User: The target is a bacterial DUF4258 domain-containing protein.

Target sequence: MRTIEKTIRLSAHAASYIPKRGFTVEEVEETIRTSEWEPAELRRVQSKKNFPFHNLWNGHYYETKQVHPIFVEEDEIIVITVLTYYF

Starting minibinder: QRHNPNFVDMLADLAEDSEEENEDAFLDAGFTIQDFLKENGSPEGFSSYEIGGKRYSRRVVRRVFRLERRFRRTRSKRRKLRIIRRIIRILRRA

Predicted starting complex, target first:
Amino acid sequence: MRTIEKTIRLSAHAASYIPKRGFTVEEVEETIRTSEWEPAELRRVQSKKNFPFHNLWNGHYYETKQVHPIFVEEDEIIVITVLTYYF
Amino acid sequence: QRHNPNFVDMLADLAEDSEEENEDAFLDAGFTIQDFLKENGSPEGFSSYEIGGKRYSRRVVRRVFRLERRFRRTRSKRRKLRIIRRIIRILRRA
Repeated sequence: MRTIEKTIRLSAHAASYIPKRGFTVEEVEETIRTSEWEPAELRRVQSKKNFPFHNLWNGHYYETKQVHPIFVEEDEIIVITVLTYYF
Repeated sequence: QRHNPNFVDMLADLAEDSEEENEDAFLDAGFTIQDFLKENGSPEGFSSYEIGGKRYSRRVVRRVFRLERRFRRTRSKRRKLRIIRRIIRILRRA
């Protein structure tokens, strides 16, 4: 069993959506390093993790934030986009 | 009651980015729509999106499902953008 040691980098597109979707780089990295990887469409990889939130998002209260990066593994891990859900 | 409270707004932002023919915005839109439909699986399993408190009928959700399939098959960026805009209109008016 190997621990992921590769650098994780967000694409410019994924990074531009941080304020609109509310995920953080730290949450993305924790998700990729600590949660199981599953295949995604177009030969991508995905992983997801629930974080305690207990806060307002767009004027509505939510208990949990789910961070769901979609990425490719090459010499680095490149995050293409990050889907984010609140519940 | 798991849902994406900003789904339509996310698509609208992605539609604006796609007007500049940003390839990453089209890929994101594809993943965004697919993930929503996968999570809801079947017509009986579809959840509502919170857009002014509205719930979506099965007919509306099936229409989005068919449009997503067309989006995947279409290679033209202009046609893809029209599909995204149509999904937005359907969800906002329903």

All structures and binding outcomes here are predictions, with no measurements behind them.

The first round is H3F+D28K. Binder H3 grazes target Y62, Y85 and Y86, while binder D28 hydrogen-bonds to target H13 and T81 and forms a salt bridge with R21. What happens?

Reply: Predicted affinity falls sharply, and the binder cannot be placed reliably. A likely cause is that lysine puts a positive charge beside target R21, though H3F may contribute. The starting design stays.

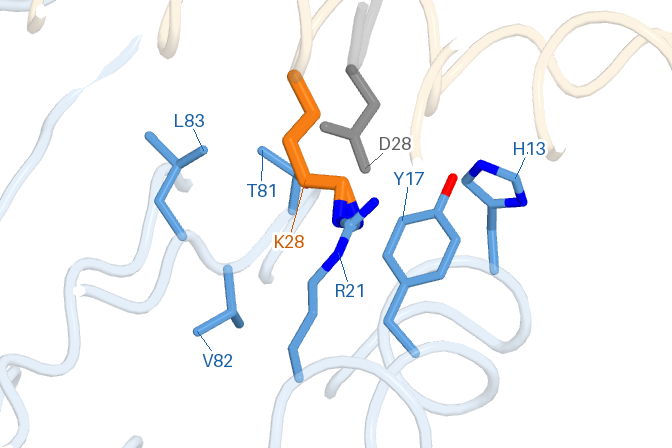
D28K is shown with target H13, Y17, R21 and T81, with the old side chain gray, the new one orange and target residues blue. Throughout, dashed lines are the polar contacts of just the one model drawn; the text counts only contacts that most of the models share.

User: What about L14F+D35L? Binder L14 rests against target Y17, and binder D35 contacts target L83 and hydrogen-bonds to Y85.

Reply: The pair is predicted to be harmful and is dropped. With no dependable model of the complex, I can only suggest that phenylalanine crowds target Y17 or that leucine forfeits a useful hydrogen bond.

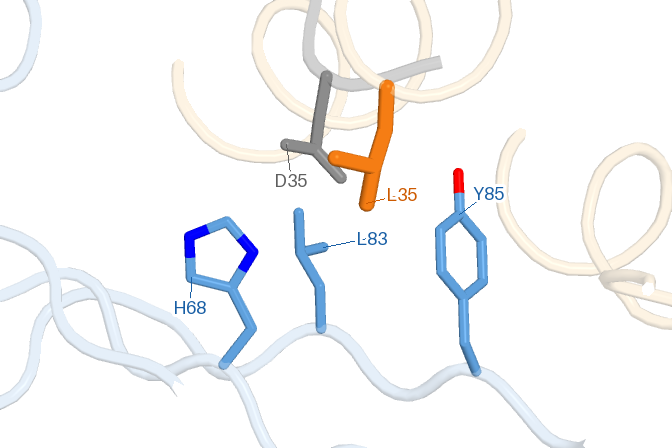
D35L is shown with target H68, L83 and Y85.

User: H3Y+D17I changes the lightly touching binder H3 and binder D17, which hydrogen-bonds to target Y17. How does it fare?

Reply: It is a poorer predicted binder, with an uncertain placement, so the start remains the best design so far. Isoleucine's side chain cannot accept a hydrogen bond from tyrosine, which may account for some of the loss.

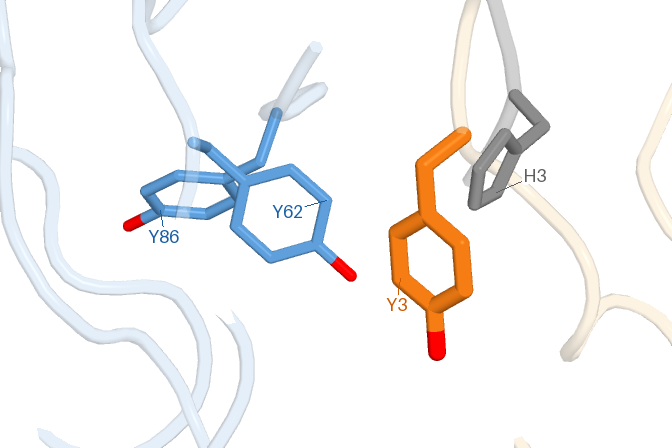
H3Y appears beside target Y62 and Y86.

User: And H3R+N6Q+F46I? Besides H3, this changes binder N6 in helix 1, which brushes target K20, W57, N58 and T84, and binder loop residue F46, which has no lasting contact.

Reply: This is a predicted gain and becomes the best design so far. Binder Q6 lies against target Y86 and hydrogen-bonds to its backbone, while binder R3 and I46 make no consistent contact. Binder I51 picks up target Y85, and binder R2 and N4 lose their packing. Glutamine's longer reach is a plausible explanation, but the swap is not tested alone.

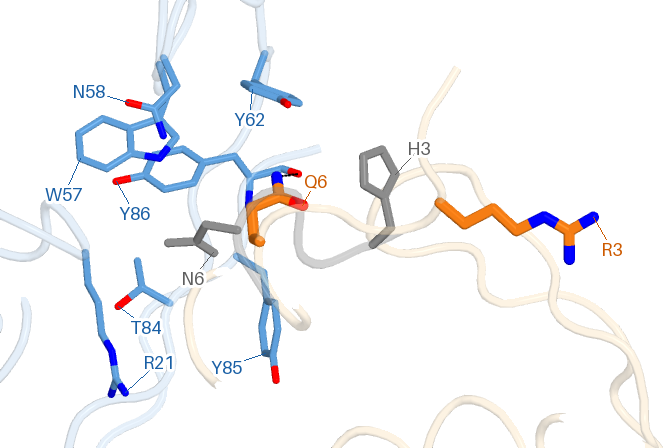
N6Q and H3R are shown with target residues including Y62, T84, Y85 and Y86.

User: What does M10R+N22I+D24G+I51V do to that design? Binder M10 lies against target R21 and Y85, and binder I51 against target Y85 and F87. Target H13 contacts binder D24 and, faintly, N22.

Reply: It is predicted to impair binding severely and is discarded. No trustworthy arrangement emerges. Arginine may repel target R21, and glycine may loosen helix 2, but the effects cannot be separated.

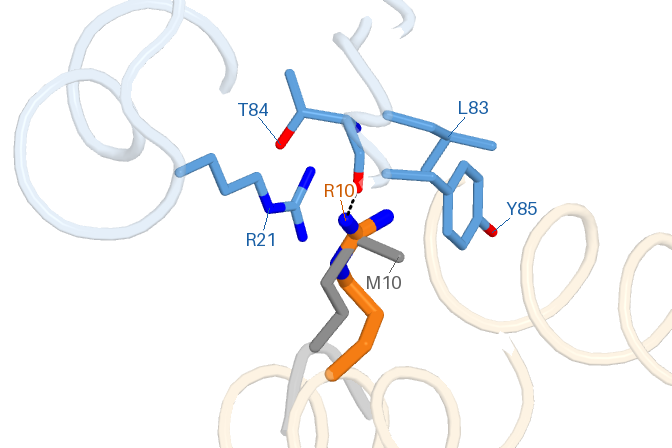
M10R is drawn with target R21, L83, T84 and Y85.

User: How about L14H+E39Y+Y49M? Binder L14 touches target Y17, binder E39 forms a salt bridge with target K48, and binder Y49 has no regular partner.

Reply: The predicted loss is large, so none is kept. The binding geometry is unresolved, but replacing a hydrophobic contact with a polar residue and removing a charge pair could both cost something.

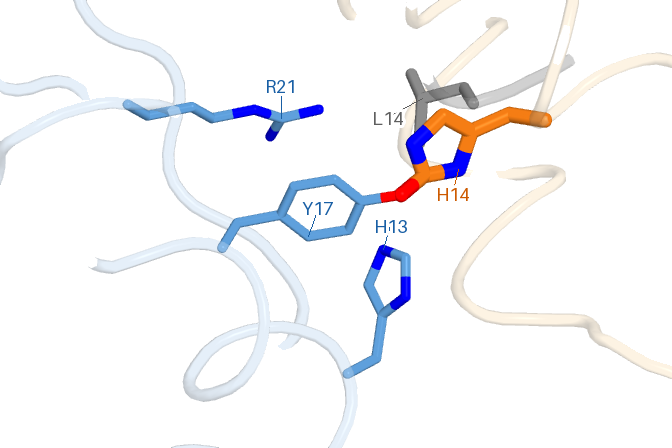
L14H appears with target H13, Y17 and R21.

User: P5N+E23D alters helices 1 and 2, at positions without persistent target contacts. Does it matter?

Reply: Predicted affinity rises, making this the best design so far. Neither new residue engages the target. Elsewhere, binder N4 meets target H60 and hydrogen-bonds to Y62, and binder D35 moves its hydrogen bond from target Y85 to H68, while binder M10 and D13 lose some packing. The helices may settle differently, but direct contacts do not explain the gain.

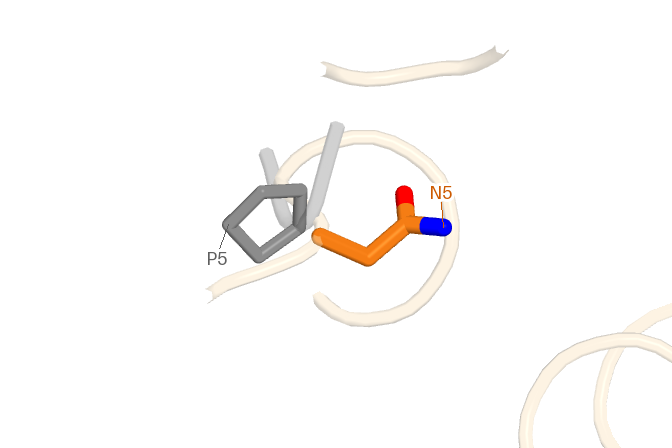
P5N is shown with no target residue near enough to draw.

User: Next is Q6V+D13Q+L14Y+D28H. Binder Q6 holds the backbone of target Y86, binder D13 contacts target Y17 and K20, binder L14 touches target Y17, and binder D28 links target H13, R21 and T81. What follows?

Reply: A much poorer predicted binder, which is set aside. It sits differently: binder V6 meets target Y85 and F87, binder Q13 reaches target R21, L83 and T84, and binder Y14 touches target L83. Binder H28 lies by target A40 and I70 and hydrogen-bonds to Q46. Losing the aspartate's polar network may allow this shift.

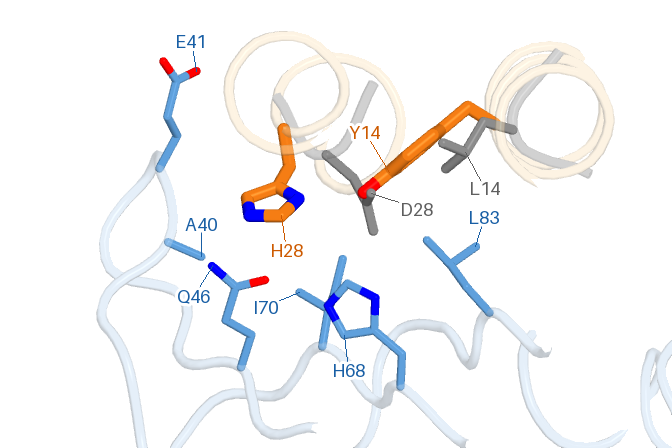
D28H and L14Y are shown with target A40, Q46, I70 and L83, with the old binder laid onto the new pose.

User: What of N4S+Q6V+A25L+G53Q? Binder N4 contacts target H60 and Y62, and binder Q6 target Y85 and Y86. Binder A25 and G53 skim target H13 and Y85, respectively.

Reply: These swaps are predicted to be very harmful and are dropped. The complex is too uncertain to read, although valine cannot reproduce glutamine's side-chain hydrogen bond, a possible weakness shared with the previous round.

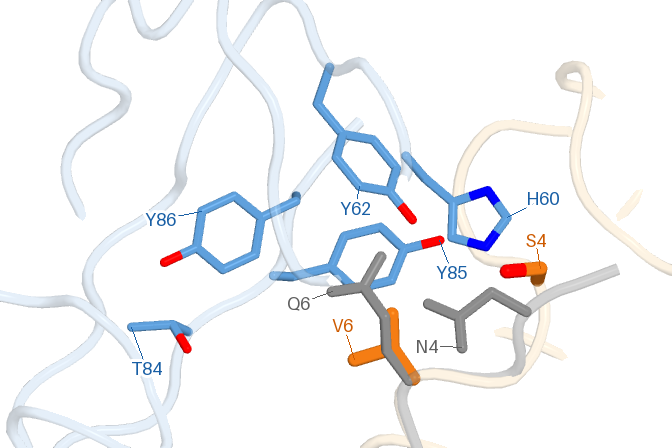
Q6V and N4S are shown with target H60, Y62, Y85 and Y86, with the variant laid onto the earlier pose.

User: F26L+L27E+T32V+D35S falls entirely in helix 2. Binder F26 has no stable contact, binder L27 touches target I80, and binder T32 grazes target R21 and L83. Binder D35 pairs with target K48, hydrogen-bonds to H68 and touches L83. What is the result?

Reply: The set is predicted to improve binding and becomes the best design so far. Binder E27 rests on target L42 and forms a salt bridge with R44, binder V32 packs against target L83, and binder S35 hydrogen-bonds to target Y85. Binder L26 stays uninvolved. Target K48 now pairs with binder E50, and target Y85 gains binder F7 and M10, while binder N4 loses its contacts. Better matching of charged and hydrophobic surfaces probably helps, though no single swap can take the credit.

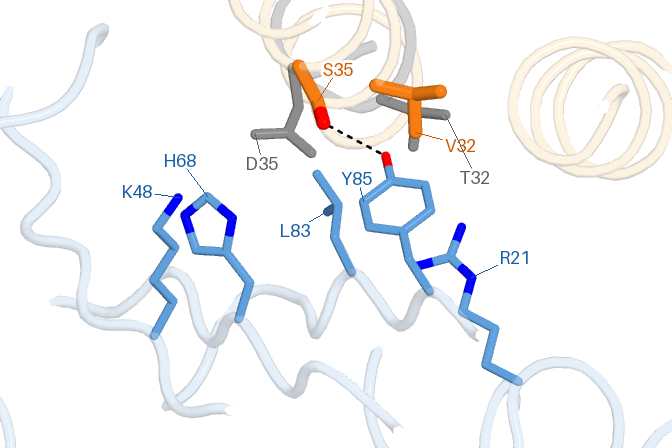
D35S and T32V appear with target R21, K48, H68, L83 and Y85.

User: And S47A+E68L? Neither binder S47, in a loop, nor E68, in helix 3, stays in touch with the target.

Reply: It is a predicted loss and is not kept. The new residues also stay off the interface. Binder F7's packing and S35's hydrogen bond with target Y85 disappear, as does the salt bridge to target K48, while binder K38 pairs with target E38. Any effect is presumably indirect.

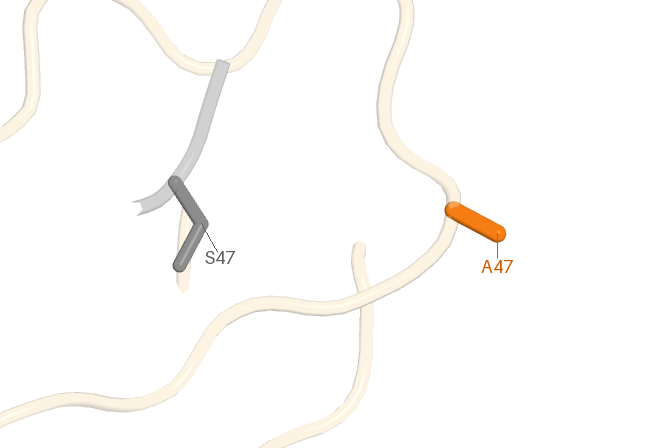
S47A is shown with the old binder laid onto the new pose and no target residue close enough to draw.

User: What happens with Q6M+D17F+A25D? Binder Q6 and D17 hydrogen-bond to target Y86 and Y17, respectively, and binder A25 brushes target H13.

Reply: Predicted affinity falls steeply, so the best design so far stands. Binder M6 lies on target Y85 and F87, binder F17 on target K20, and binder D25 hydrogen-bonds to target Y17. These apparently cannot replace the original hydrogen bonds and binder L14's packing, which also goes.

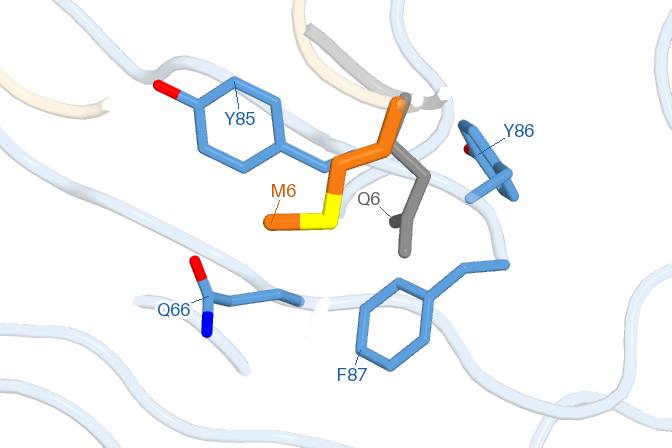
Q6M is shown with target Q66, Y85, Y86 and F87, with the old binder laid onto the new pose.

User: How does Q6W+L14W+I51F do? Binder Q6 contacts target Y85 and Y86, binder L14 target Y17, and binder I51 target Y85 and F87.

Reply: It is a far poorer predicted binder and is discarded. No clear binding mode appears. The large rings may not fit these sites, despite their aromatic neighbors, and glutamine's amide is gone.

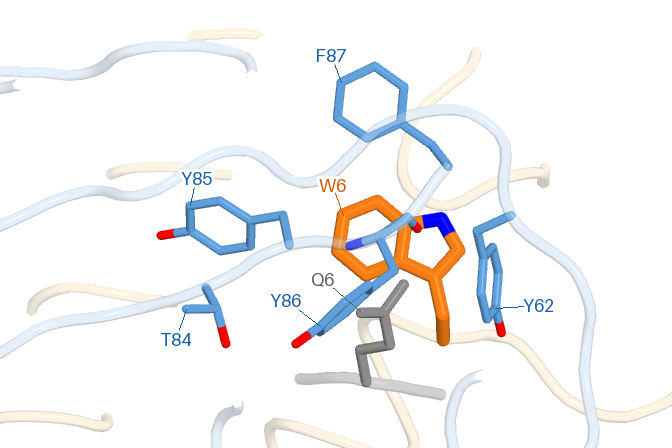
Q6W is drawn with target Y62, T84, Y85, Y86 and F87.

User: And M10V+D13Y+Q34K? Binder M10 spans target R21, L83 and Y85, while binder D13 and Q34 touch target K20 and E41, respectively.

Reply: This brings a large predicted loss and is dropped. Binder K34 gains a salt bridge with target E41, but binder V10 retains only target Y85, and binder Y13 merely skims target R21 and T84. Valine may be too short to fill methionine's space, and added salt bridges do not rescue the combination.

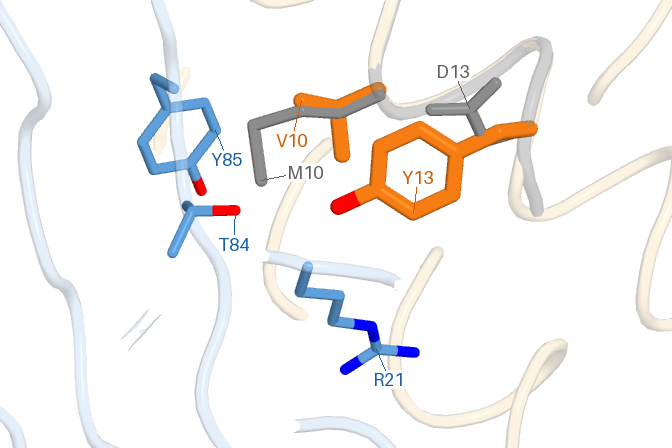
M10V and D13Y appear with target R21, T84 and Y85, with the old binder laid onto the new pose.

User: What about N4P+E39L+G45P? None of these binder residues now has a sustained target contact.

Reply: The swaps are predicted to be harmless, but bring no clear gain and are not carried forward. Binder P4 meets target H60, while binder L39 and P45 make only glancing contacts. Binder E50 loses its bonds to target K48 and Q66, suggesting that these are dispensable or compensated for.

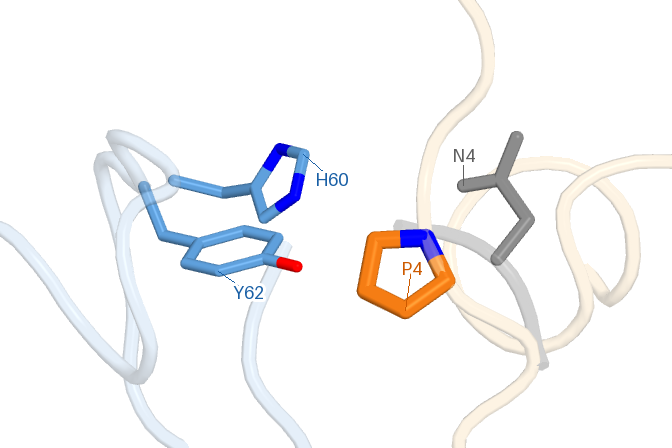
N4P is shown with target H60 and Y62, with the old binder laid onto the new pose.

User: Next is F7L+D17V+E27G+Q34M. Binder F7 touches target Y85, binder D17 bonds to target Y17, binder E27 engages target L42 and R44, and binder Q34 touches target E41. How does it compare?

Reply: It is predicted to impair binding greatly and is set aside. Binder M34 keeps target E41, but binder L7 and G27 lose contact, and binder V17 hardly reaches target Y17. Stripping contacts from both helices is the likely cost.

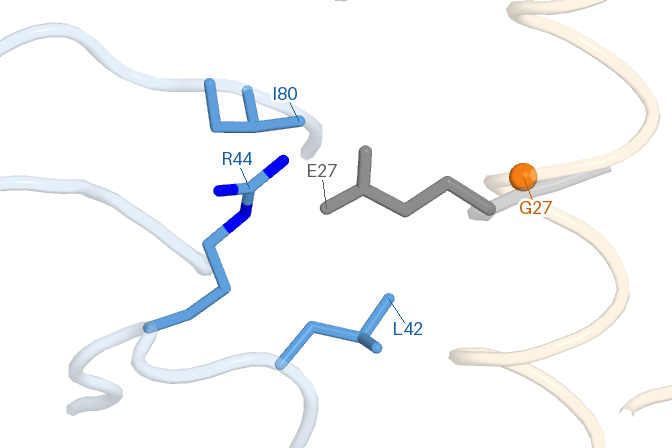
E27G appears with target L42, R44 and I80.

User: And M10L+E27L+I51S? Binder M10 covers target R21, L83 and Y85, binder E27 pairs with target R44, and binder I51 lies on target Y85 and F87.

Reply: Predicted affinity falls a long way, and nothing is kept. Binder L10 only grazes target R21, binder L27 scarcely meets target L42 and R44, and binder S51 disengages. Thinner packing around target Y85 and the missing salt bridge could both contribute.

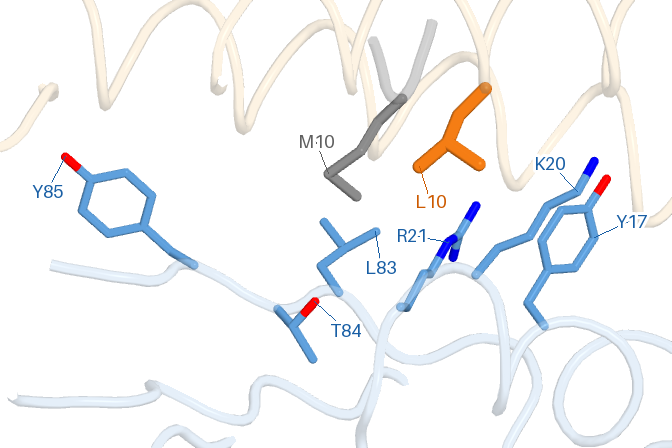
M10L is drawn with target residues including R21, L83 and Y85.

User: What does R3M+L14H+A25S+E27Y do? Binder R3 has no firm contact, binder L14 touches target Y17, binder A25 skims target H13, and binder E27 engages target L42 and R44.

Reply: The combination is predicted to be strongly harmful and is dropped. Binder M3 reaches target H60 and Y62, binder H14 hydrogen-bonds to target Y17 and R21, and binder S25 remains marginal. Binder Y27 keeps target L42 without the salt bridge, and binder D28 loses its bridge to target R21. Those charge pairs may be worth more than the new contacts.

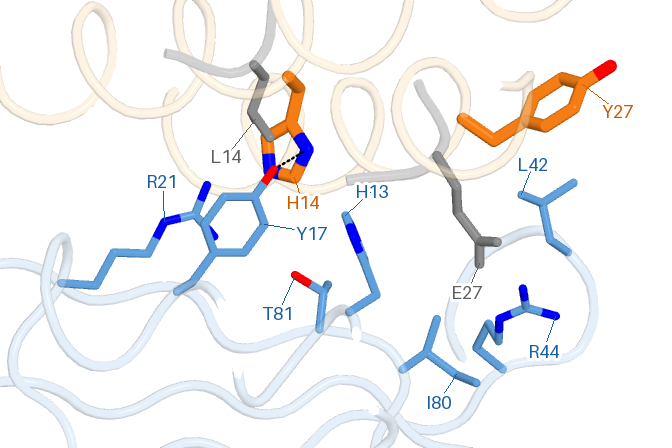
L14H and E27Y are shown with target residues including Y17, R21, L42 and R44.

User: Which design is best overall?

Reply: The one from round ten, carrying H3R+P5N+N6Q+E23D+F26L+L27E+T32V+D35S+F46I. It is a far better predicted binder than the start, with a confidently modelled interface.

Final sequence: QRRNNQFVDMLADLAEDSEEENDDALEDAGFVIQSFLKENGSPEGISSYEIGGKRYSRRVVRRVFRLERRFRRTRSKRRKLRIIRRIIRILRRA

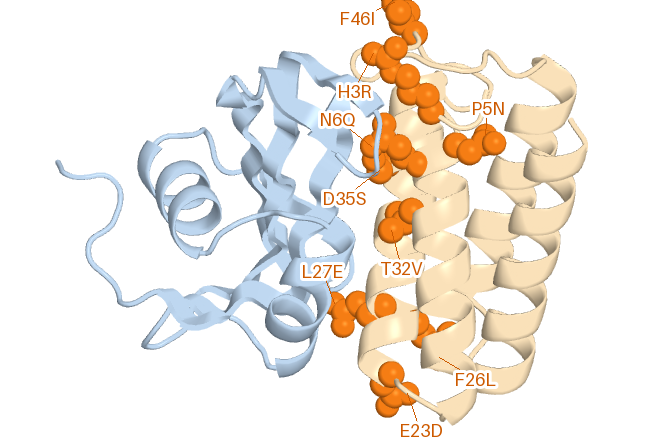
The final complex shows the target in pale blue and the binder in pale orange, with side chains that differ from the start as orange spheres.

User: What does this target want from a binder?

Reply: Because the swaps come in groups, preferences at single positions are inferences. The predictions favor hydrophobic cover over target L83, Y85 and F87, supplied by binder F7, M10, F31, V32 and I51, with a long, flexible methionine at position 10. Against target Y17, they favor leucine at binder position 14 and a hydrogen-bonding aspartate at 17.

Around that packing, they favor well-placed polar groups: binder Q6 reaching the backbone of target Y86, a small hydroxyl at binder position 35 for target Y85, and acids at binder positions 27 and 28 facing target R44 and R21. Binder D28 also ties in target H13 and T81.

The predictions disfavor combinations that remove those acids, put rings at binder position 14, replace M10 or I51, or make Q6 or D17 hydrophobic. New contacts elsewhere do not make up for those changes in any of the modelled variants.